This notebook followed a nanobody, a single-domain antibody fragment, against FliT from Comamonadaceae. FliT is a flagellar protein best known as an export chaperone, and the stretch used here may be one domain of it. Every structure was computed, and the effect of each edit was inferred from how favorably a structure prediction model judged the interface; nothing was measured. Both chains were numbered straight through from their first residue, not by an antibody scheme.

Target, FliT: MEFLVAAALERYQASWDQLIDSWFDRERFRTVNAELDEIRKLAAALPQLSVDMVEVIMRHAQLLHALVRTAGSRHAAQVIALRDKHLTAINAIRGKCTRLLAASH
Starting nanobody: QVQLQESGGGLVQAGGSLRLSCAASGTLSGLYAMGWYRQAPGKEREFVATISSGGATNYADSVKGRFTISRDNAKNTVYLQMNSLKPEDTAVYYCAVFILGRGISFYWGQGTQVTVSS

In silico complex, binder last:
């Protein structure tokens, strides 16, 4: 289960990078939302991730709002700050998945 | 539901100017952005310029200094002033609106042709 969450996070992070690079692409918006829902479903089996999952969901929404507020300006201070917080939240789940996999041996 | 109508396209000589308009019908409220994308033959649709409901603007590097996006809040209309036009600017220009409400809504116009001759 932890491996599946980590793999889904990698796809999710890559899809976000593509979205920001090509802003206002409906298919890329759909992709990041669908991948977040996939991670949420997978992580439901891992109670240790519940707080971290709430953080990722919150930062996802905050980053979307900032992109609309700034007309897709990826260099705006608020977008840069929220991208960093979003990446930090992703890395917290990734780190827990790695530790849980190591502990299972 | 939002409908978008582009106008102002046409044929122009290199170095010339055009002004595109996009009128939105329906309700635009809350957090949204409107803007322009373009698609040249055989290429993917590319970002040109956007303006947010709060007035923030963003431009593709290829058009900075030549194109200006603006809006008339009272008319729900966005404009693209295109100056110093080049043959490389030849494309169908699409108006788009992105609305962030309960969900995410995205609407396209039907497009207007801009042709820049040398």
């Amino acid at each position: 289960m932890e491996f599946l969450v980590a793999a889904a996070l990698e796809r999710y992070q890559a899809s976000w990078d593509q979205l920001i690079d090509s802003w206002f692409d409906r298919e890329r918006f759909r992709t990041v939302n669908a991948e977040l829902d996939e991670i949420r479903k997978l992580a439901a089996a891992l109670p240790q991730l519940s707080v971290d999952m709430v953080e990722v969901i919150m930062r996802h929404a905050q980053l979307l709002h900032a992109l609309v507020r700034t007309a897709g300006s990826r260099h705006a201070a608020q977008v840069i700050a929220l991208r960093d917080k979003h990446l930090t939240a992703i890395n917290a789940i990734r780190g827990k998945c790695t530790r849980l996999l190591a502990a299972s041996h | 539901q939002v409908q978008l109508q582009e106008s102002g396209g046409g044929l122009v000589q290199a170095g010339g100017s055009l002004r595109l308009s996009c009128a939105a019908s329906g309700t635009l409220s809350g957090l949204y952005a409107m803007g322009w994308y373009r698609q040249a033959p055989g290429k993917e649709r590319e970002f040109v310029a956007t303006i947010s409901s709060g007035g923030a603007t963003n431009y593709a590097d290829s058009v900075k200094g030549r194109f200006t996006i603006s809006r008339d809040n009272a008319k729900n209309t966005v404009y693209l002033q295109m100056n110093s036009l080049k043959p490389e600017d030849t494309a169908v220009y699409y108006c788009a609106v992105f609305i962030l409400g309960r969900g995410i809504s995205f609407y396209w116009g039907q497009g207007t042709q801009v042709t820049v001759s040398s």

In the starting model, all three binder loops and one framework residue met the target on two helical stretches and the loops beside them. From CDR1, binder L31 lay against target H65, V68 and R69. From CDR2, the side chains of T50, S52 and N58 hydrogen-bonded to the target backbone: T50 at A71, S52 at R69, and N58 at A71 and G72. A56 rested on T70. CDR3 supplied most of the greasy surface. F98 covered F24, F29 and V68; L100 covered L64, H65 and V68; I104 met F29; and F106 met F24 and R26. Framework Y37 packed against F24 and hydrogen-bonded to its backbone. This design was the first parent.

The first mutant changed T to I at position 50, in CDR2. The edit was computed to be destabilizing for binding, and the parent was kept. T50 had rested on target F24 and hydrogen-bonded to the backbone of A71. The model did not place I50 reliably enough for its contacts to be read. Isoleucine is close to threonine in size but has no hydroxyl, so the loss of that hydrogen bond was the likely problem.

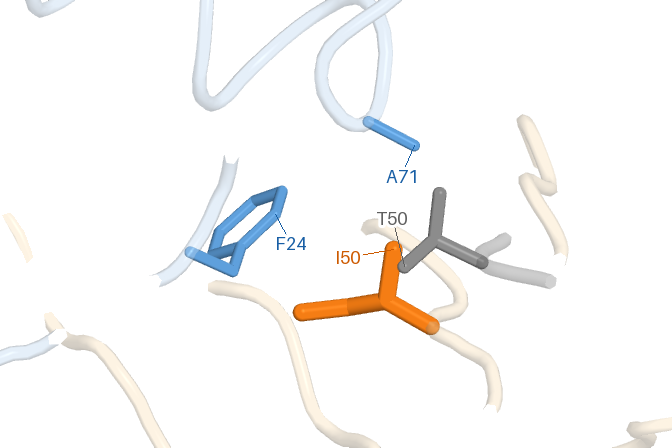
T to I at position 50 of the binder, with target residues F24 and A71. In every panel, a dashed line is a polar contact in that particular model; the description keeps to bonds found in a majority of the models.

The next mutant carried N to D at position 58, also in CDR2. It was predicted to stick to the target worse than the parent, which stayed in place. N58 had hydrogen-bonded to the backbone of target A71 and G72 while lying against A71 and S73. D58 had no dependable placement. Aspartate matches asparagine in size but trades the neutral amide for a negative charge, which probably suited this backbone-lined spot less well.

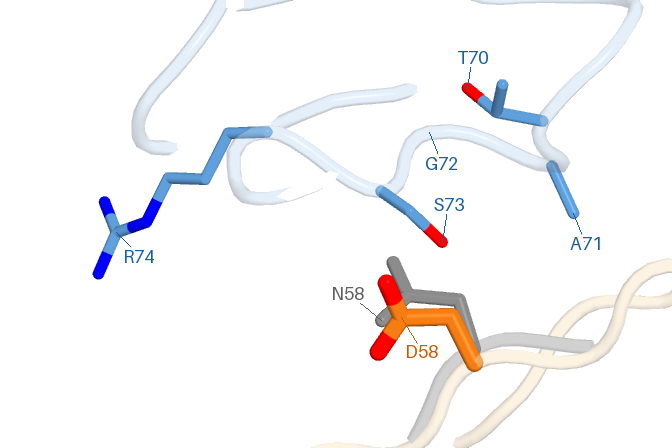
N to D at position 58, laid onto the earlier design's pose, with target residues T70, A71, G72, S73 and R74.

S to L at position 52 was evaluated next. This mutant was predicted to bind more weakly than the parent and was dropped. S52, in CDR2, had hydrogen-bonded to the backbone of target R69 and touched R69 and A71. The model gave no trustworthy position for L52. Leucine is larger and cannot hydrogen-bond through its side chain, so it could not have replaced what serine did there.

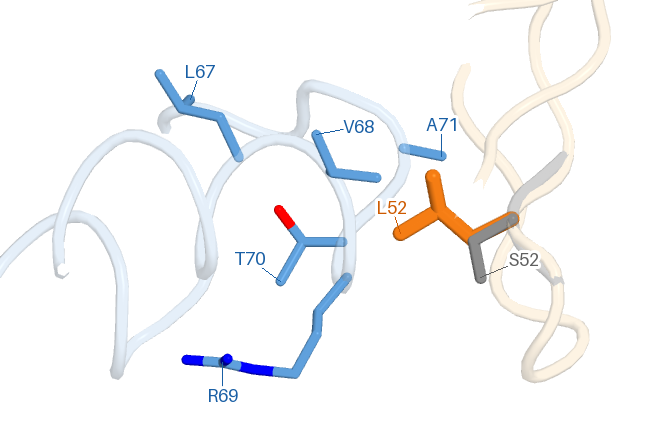
S to L at position 52, laid onto the earlier design's pose, with target residues L67, V68, R69, T70 and A71.

The same position was then edited from S to P. Carrying proline at 52, the mutant was modelled as impaired in binding relative to the parent, which was retained. The contacts at stake were again the hydrogen bond to the R69 backbone and the packing on R69 and A71. P52 could not be located with confidence. Proline is smaller than leucine but also lacks a hydroxyl, which pointed to the lost hydrogen bond as a shared weakness.

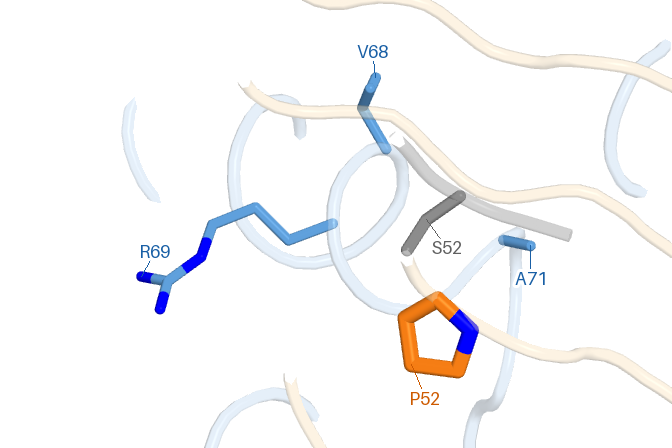
S to P at position 52, with target residues V68, R69 and A71.

Another mutant combined L to H at position 31, F to Y at 98 and I to T at 104. Together the edits were predicted to be destabilizing for binding, and the parent stood. L31 had covered target H65, V68 and R69; F98 had covered F24, F29 and V68; I104 had met F29. None of the three replacements was placed with confidence. Each edit put a polar group on a formerly nonpolar side chain, a plausible liability against this largely greasy surface, but the share owed to each could not be separated.

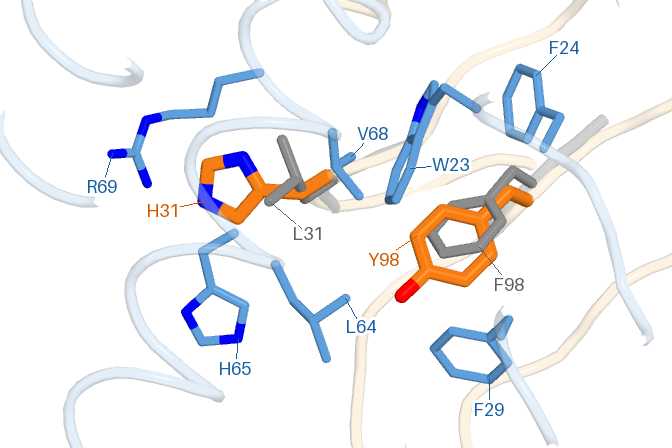
L to H at position 31 and F to Y at position 98, with target residues W23, F24, F29, L64, H65, V68 and R69.

L to A at position 31 was then made alone in CDR1. The mutant was expected to stick to the target worse than the parent, so it was not carried forward. Leucine's contacts with target H65, V68 and R69 were the ones in question, and the model was unsure where A31 would sit. Alanine is still nonpolar but much smaller, so it probably left part of that surface uncovered.

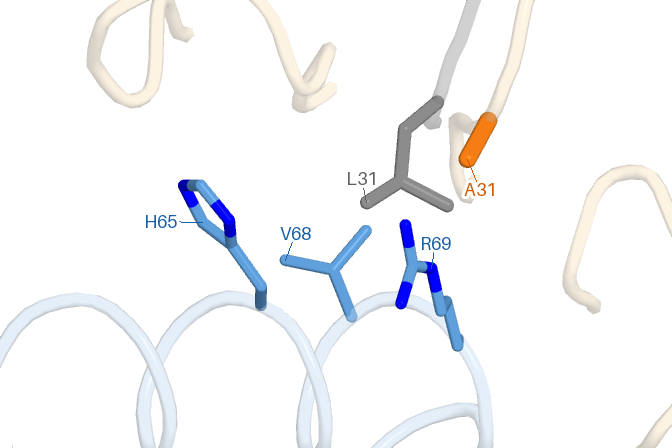
L to A at position 31, with target residues H65, V68 and R69.

N to T at position 58 was evaluated as a second edit of that CDR2 residue. This mutant was predicted to bind more weakly than the parent, which remained. N58 still held its hydrogen bonds to the backbone of target A71 and G72 and its packing on A71 and S73, whereas T58 had no reliable pose. Threonine has a hydroxyl but no amide. With aspartate also disfavored, the amide itself appeared to matter.

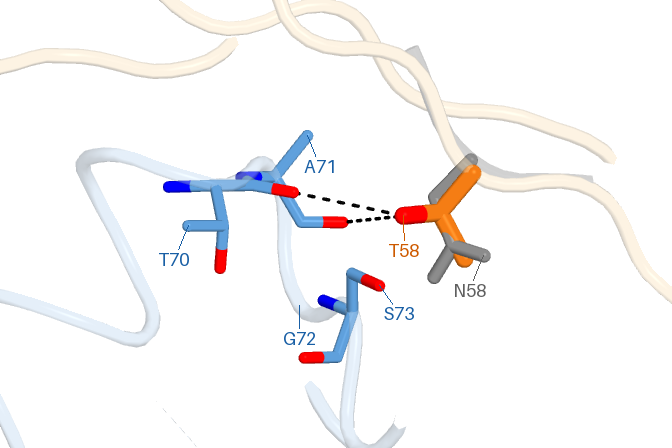
N to T at position 58, with target residues T70, A71, G72 and S73.

The next edit was F to M at position 98, in CDR3. Carrying it, the mutant was computed to be improved in binding relative to the parent, and it became the new parent. F98 had lain against target F24, F29 and V68; M98 met W23, F24 and F29, giving up V68. Nearby, binder A96 gained contact with F24. Methionine is nonpolar and flexible, which may have helped it settle among these aromatic rings.

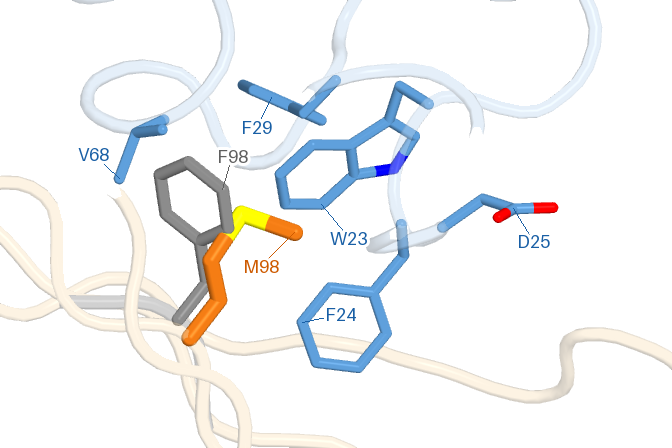
F to M at position 98, with target residues W23, F24, D25, F29 and V68.

Three CDR3 edits then came together: M back to F at position 98, L to A at 100 and F to E at 106. The combination was predicted to be stabilizing for binding, and it became the parent. F98 now met only target F24, and A100 kept H65 and V68 but not L64. E106 stayed on F24 and R26 and added a salt bridge to R26. Elsewhere, the G101 backbone hydrogen-bonded to H65 and I104 reached L64; T50 moved its packing from W23 and F24 to A71, and A96 lost F24. The opposite charges of E106 and R26 offered a likely reason for the gain, though no single edit could be credited.

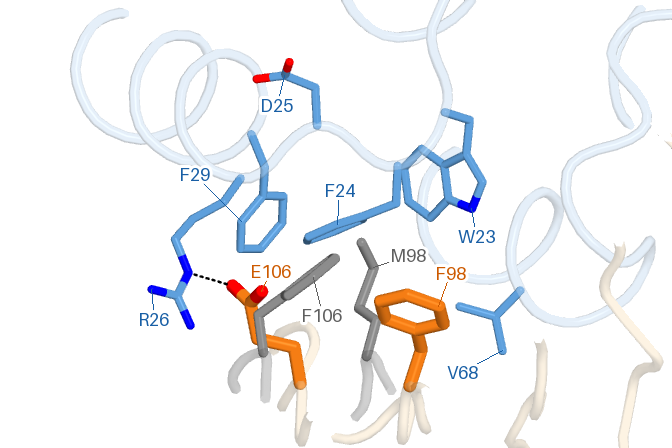
M to F at position 98 and F to E at position 106, with target residues W23, F24, D25, R26, F29 and V68.

G to R at position 101 followed, again in CDR3. The mutant was predicted to stick to the target about as well as the parent, and the parent was kept. The backbone of residue 101 still hydrogen-bonded to target H65. The backbone of neighboring R102 gained a hydrogen bond to H65 as well, and I104 touched W23. Those additions brought no predicted advantage, and the new arginine side chain had no listed partner on the target.

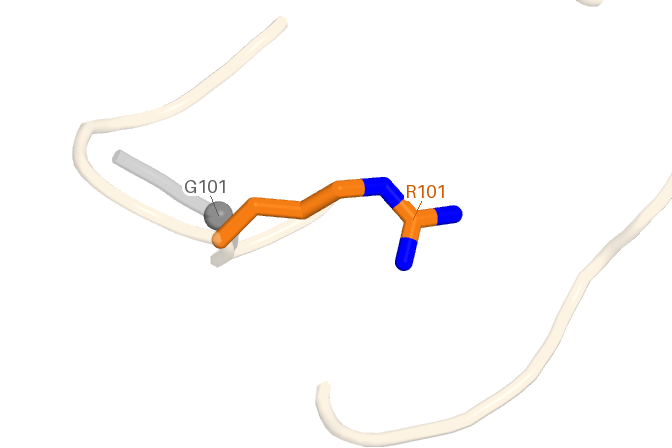
G to R at position 101, with no target residue close enough to be drawn.

Y to H at position 32, S to R at 52 and I to V at 104 were evaluated as a set. This mutant was predicted to bind far more weakly than the parent and was discarded. Y32 had only grazed target V68, S52 had hydrogen-bonded to the R69 backbone and rested on R69, and I104 had covered F29, L64 and V68. The model could not settle any of the three new side chains. Bringing a positively charged arginine near target R69 was one possible cause, but the edits were never separated.

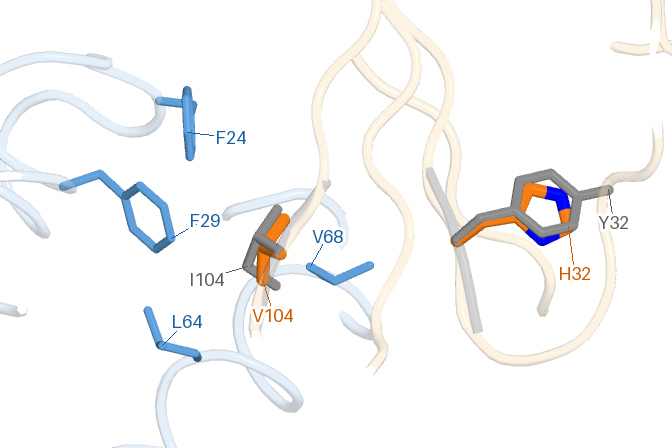
Y to H at position 32 and I to V at position 104, laid onto the earlier design's pose, with target residues F24, F29, L64 and V68.

A to P at position 100 came next. Carrying it, the mutant was modelled as severely impaired in binding relative to the parent, which stayed. A100 had rested on target H65 and V68; P100 had no confident placement. Proline stiffens the backbone, and this stretch of CDR3 probably could not accommodate that without disturbing its fit.

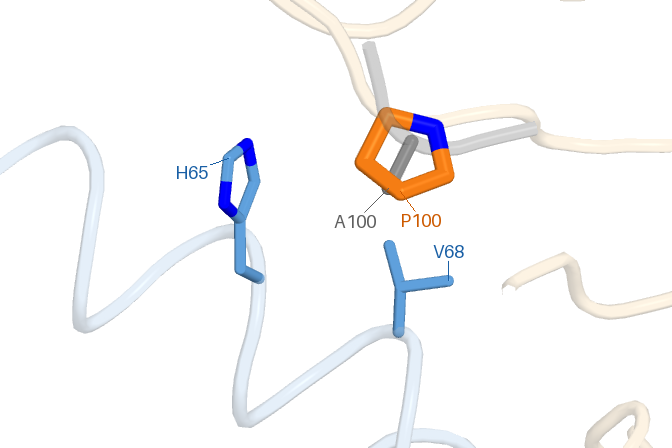
A to P at position 100, with target residues H65 and V68.

T to N at position 57, near the end of CDR2, was computed to be neutral for binding, so the parent was retained. T57 had made only marginal contact with target A71 and S73, and N57 did the same. One small polar side chain had replaced another at the edge of the interface, which fits the absence of a clear change.

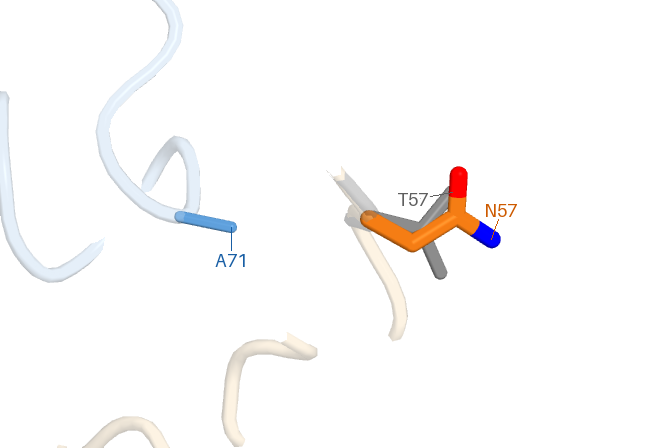
T to N at position 57, with target residue A71.

L to H at position 31 was then tested by itself in the current parent. The mutant was predicted to stick to the target far worse than the parent, and it was set aside. This time the new side chain could be placed: L31 had covered target H65, V68 and R69, while H31 kept only R69. Histidine is more polar than leucine, which likely made it a poor substitute beside V68.

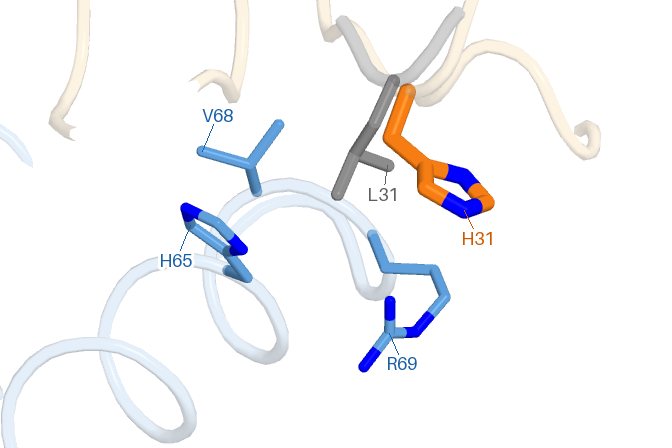
L to H at position 31, with target residues H65, V68 and R69.

G to Y at position 101 was evaluated next. This mutant was predicted to bind about as strongly as the parent, which was kept. The residue 101 backbone lost its hydrogen bond to target H65, and Y101 merely brushed that residue. The R102 backbone picked up a hydrogen bond to H65, and I104 reached W23, while T50 lost its hydrogen bond to the A71 backbone. These gains and losses may have roughly offset one another.

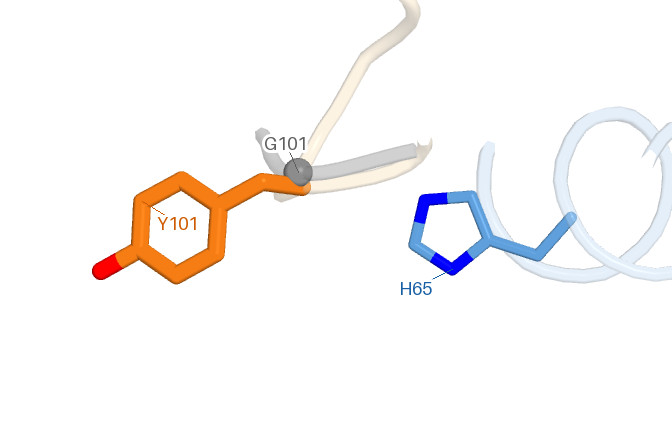
G to Y at position 101, with target residue H65.

A to L at position 33 moved the work back to CDR1. Carrying the edit, the mutant was expected to be greatly impaired in binding relative to the parent, which remained. A33 had made slight contact with target V68, and L33 could not be placed with confidence. Leucine is much bulkier than alanine, so lack of room was the likely difficulty.

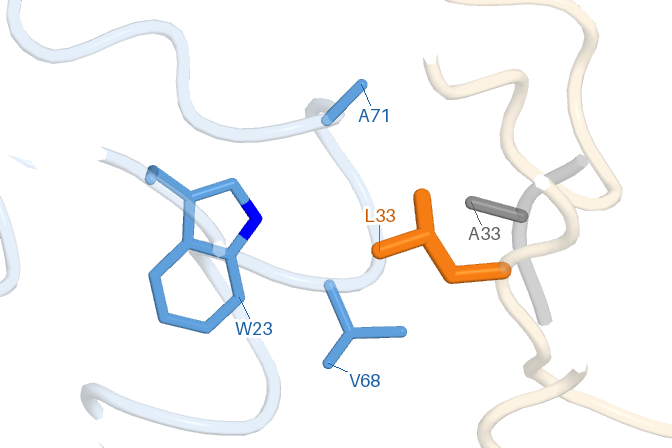
A to L at position 33, with target residues W23, V68 and A71.

L to F at position 31 was predicted to be strongly destabilizing for binding, and the parent was kept. L31 had still been lying across target H65, V68 and R69, while F31 had no dependable pose. Phenylalanine is nonpolar but larger and aromatic. Since alanine, histidine and phenylalanine had all been disfavored, the site seemed to depend on leucine's size and shape as well as its greasiness.

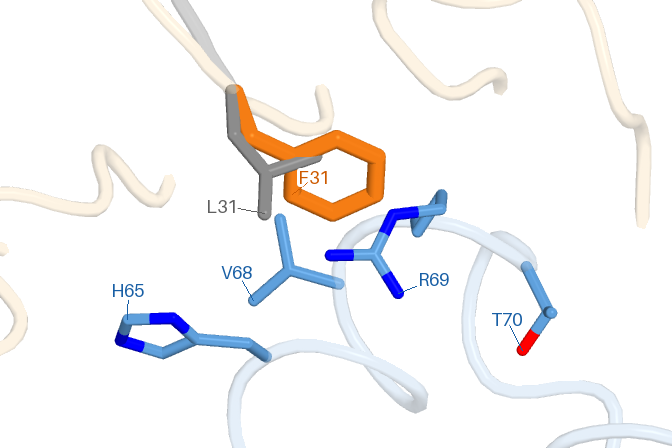
L to F at position 31, laid onto the earlier design's pose, with target residues H65, V68, R69 and T70.

The next mutant carried T to E at position 57. It was predicted to stick to the target better than the parent, and it became the new parent. E57 made the same glancing contact with target A71 and S73 that T57 had made, so the contacts did not explain the gain. Glutamate did bring a negative charge, but no charged partner was evident.

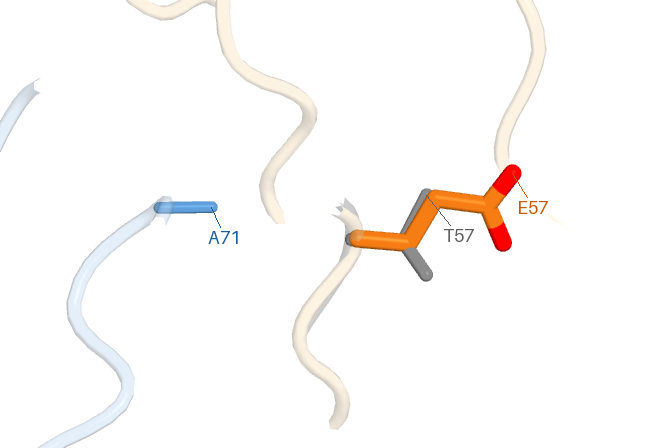
T to E at position 57, with target residue A71.

E to D at position 106, in CDR3, was evaluated on that background. This mutant was predicted to bind more strongly than the parent and was carried forward. D106 kept everything E106 had: packing on target F24 and R26, and the salt bridge to R26. Binder I104 also gained contact with F24. Aspartate carries the same charge on a shorter side chain, which may have let the loop sit a little closer.

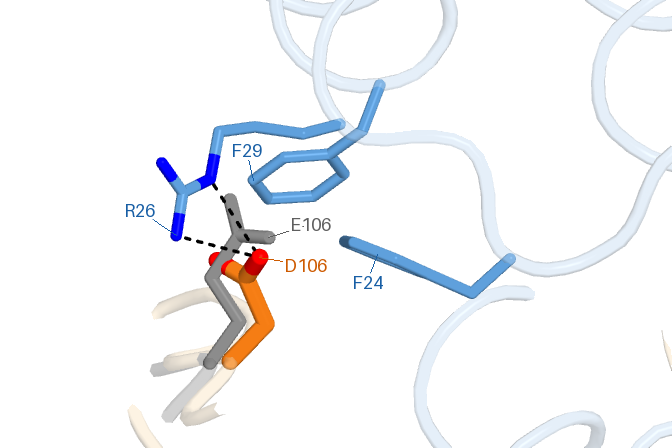
E to D at position 106, with target residues F24, R26 and F29.

That last mutant was the best design overall, and its binding was predicted to be far better than that of the start. It differed from the start by T to E at position 57, L to A at 100 and F to D at 106; position 98 had returned to F. The model was confident in the final interface.

Final nanobody: QVQLQESGGGLVQAGGSLRLSCAASGTLSGLYAMGWYRQAPGKEREFVATISSGGAENYADSVKGRFTISRDNAKNTVYLQMNSLKPEDTAVYYCAVFIAGRGISDYWGQGTQVTVSS

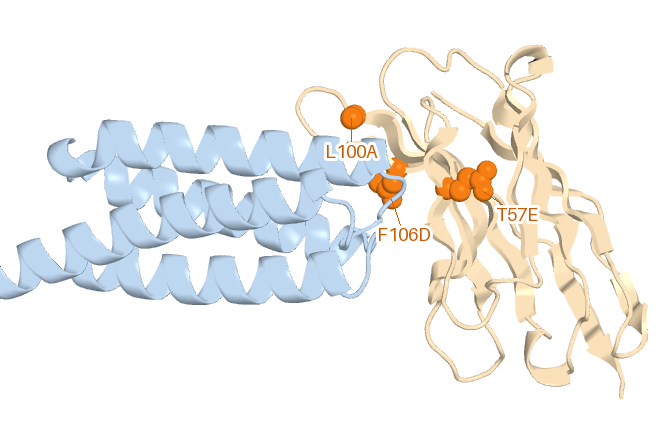
The whole final complex, with the target in pale blue, the binder in pale orange and the side chains that differ from the start as orange spheres.

Taken together, the predictions favored a binder that covers the greasy patch around target F24, F29, L64, H65 and V68, hydrogen-bonds to the backbone from R69 to G72, and meets R26 with a negative charge.

On the binder, position 31 favored leucine; smaller, polar and aromatic replacements all fared worse. Position 33 favored a small residue, since leucine there was strongly disfavored. In CDR2, position 52 favored serine, with its small hydroxyl side chain, and position 58 favored asparagine, whose amide neither aspartate nor threonine reproduced. Threonine was favored over isoleucine at position 50, though its hydrogen bond may not be essential, because the mutant with Y at 101 lost it at no clear predicted cost. Glutamate was favored at position 57 for reasons the contacts left open, while asparagine there made no clear difference.

In CDR3, position 106 favored an acid facing R26, and aspartate was preferred to glutamate. The original switch from phenylalanine to an acid came with other edits, so its own share is unknown. Alanine served well at position 100 in that same combination, but proline there was a change to avoid. Position 101 tolerated glycine, arginine and tyrosine. Position 98 worked with phenylalanine or methionine, and which is better in the final design was not isolated. Isoleucine at 104 came to touch F24, F29, L64 and V68, so a sizeable nonpolar side chain looks sensible there, although its replacements were tried only alongside other edits.

The predictions therefore advise against polar or poorly fitting side chains at position 31, bulk at 33, loss of the small hydrogen-bonding groups at 52 and 58, and proline at 52 or 100.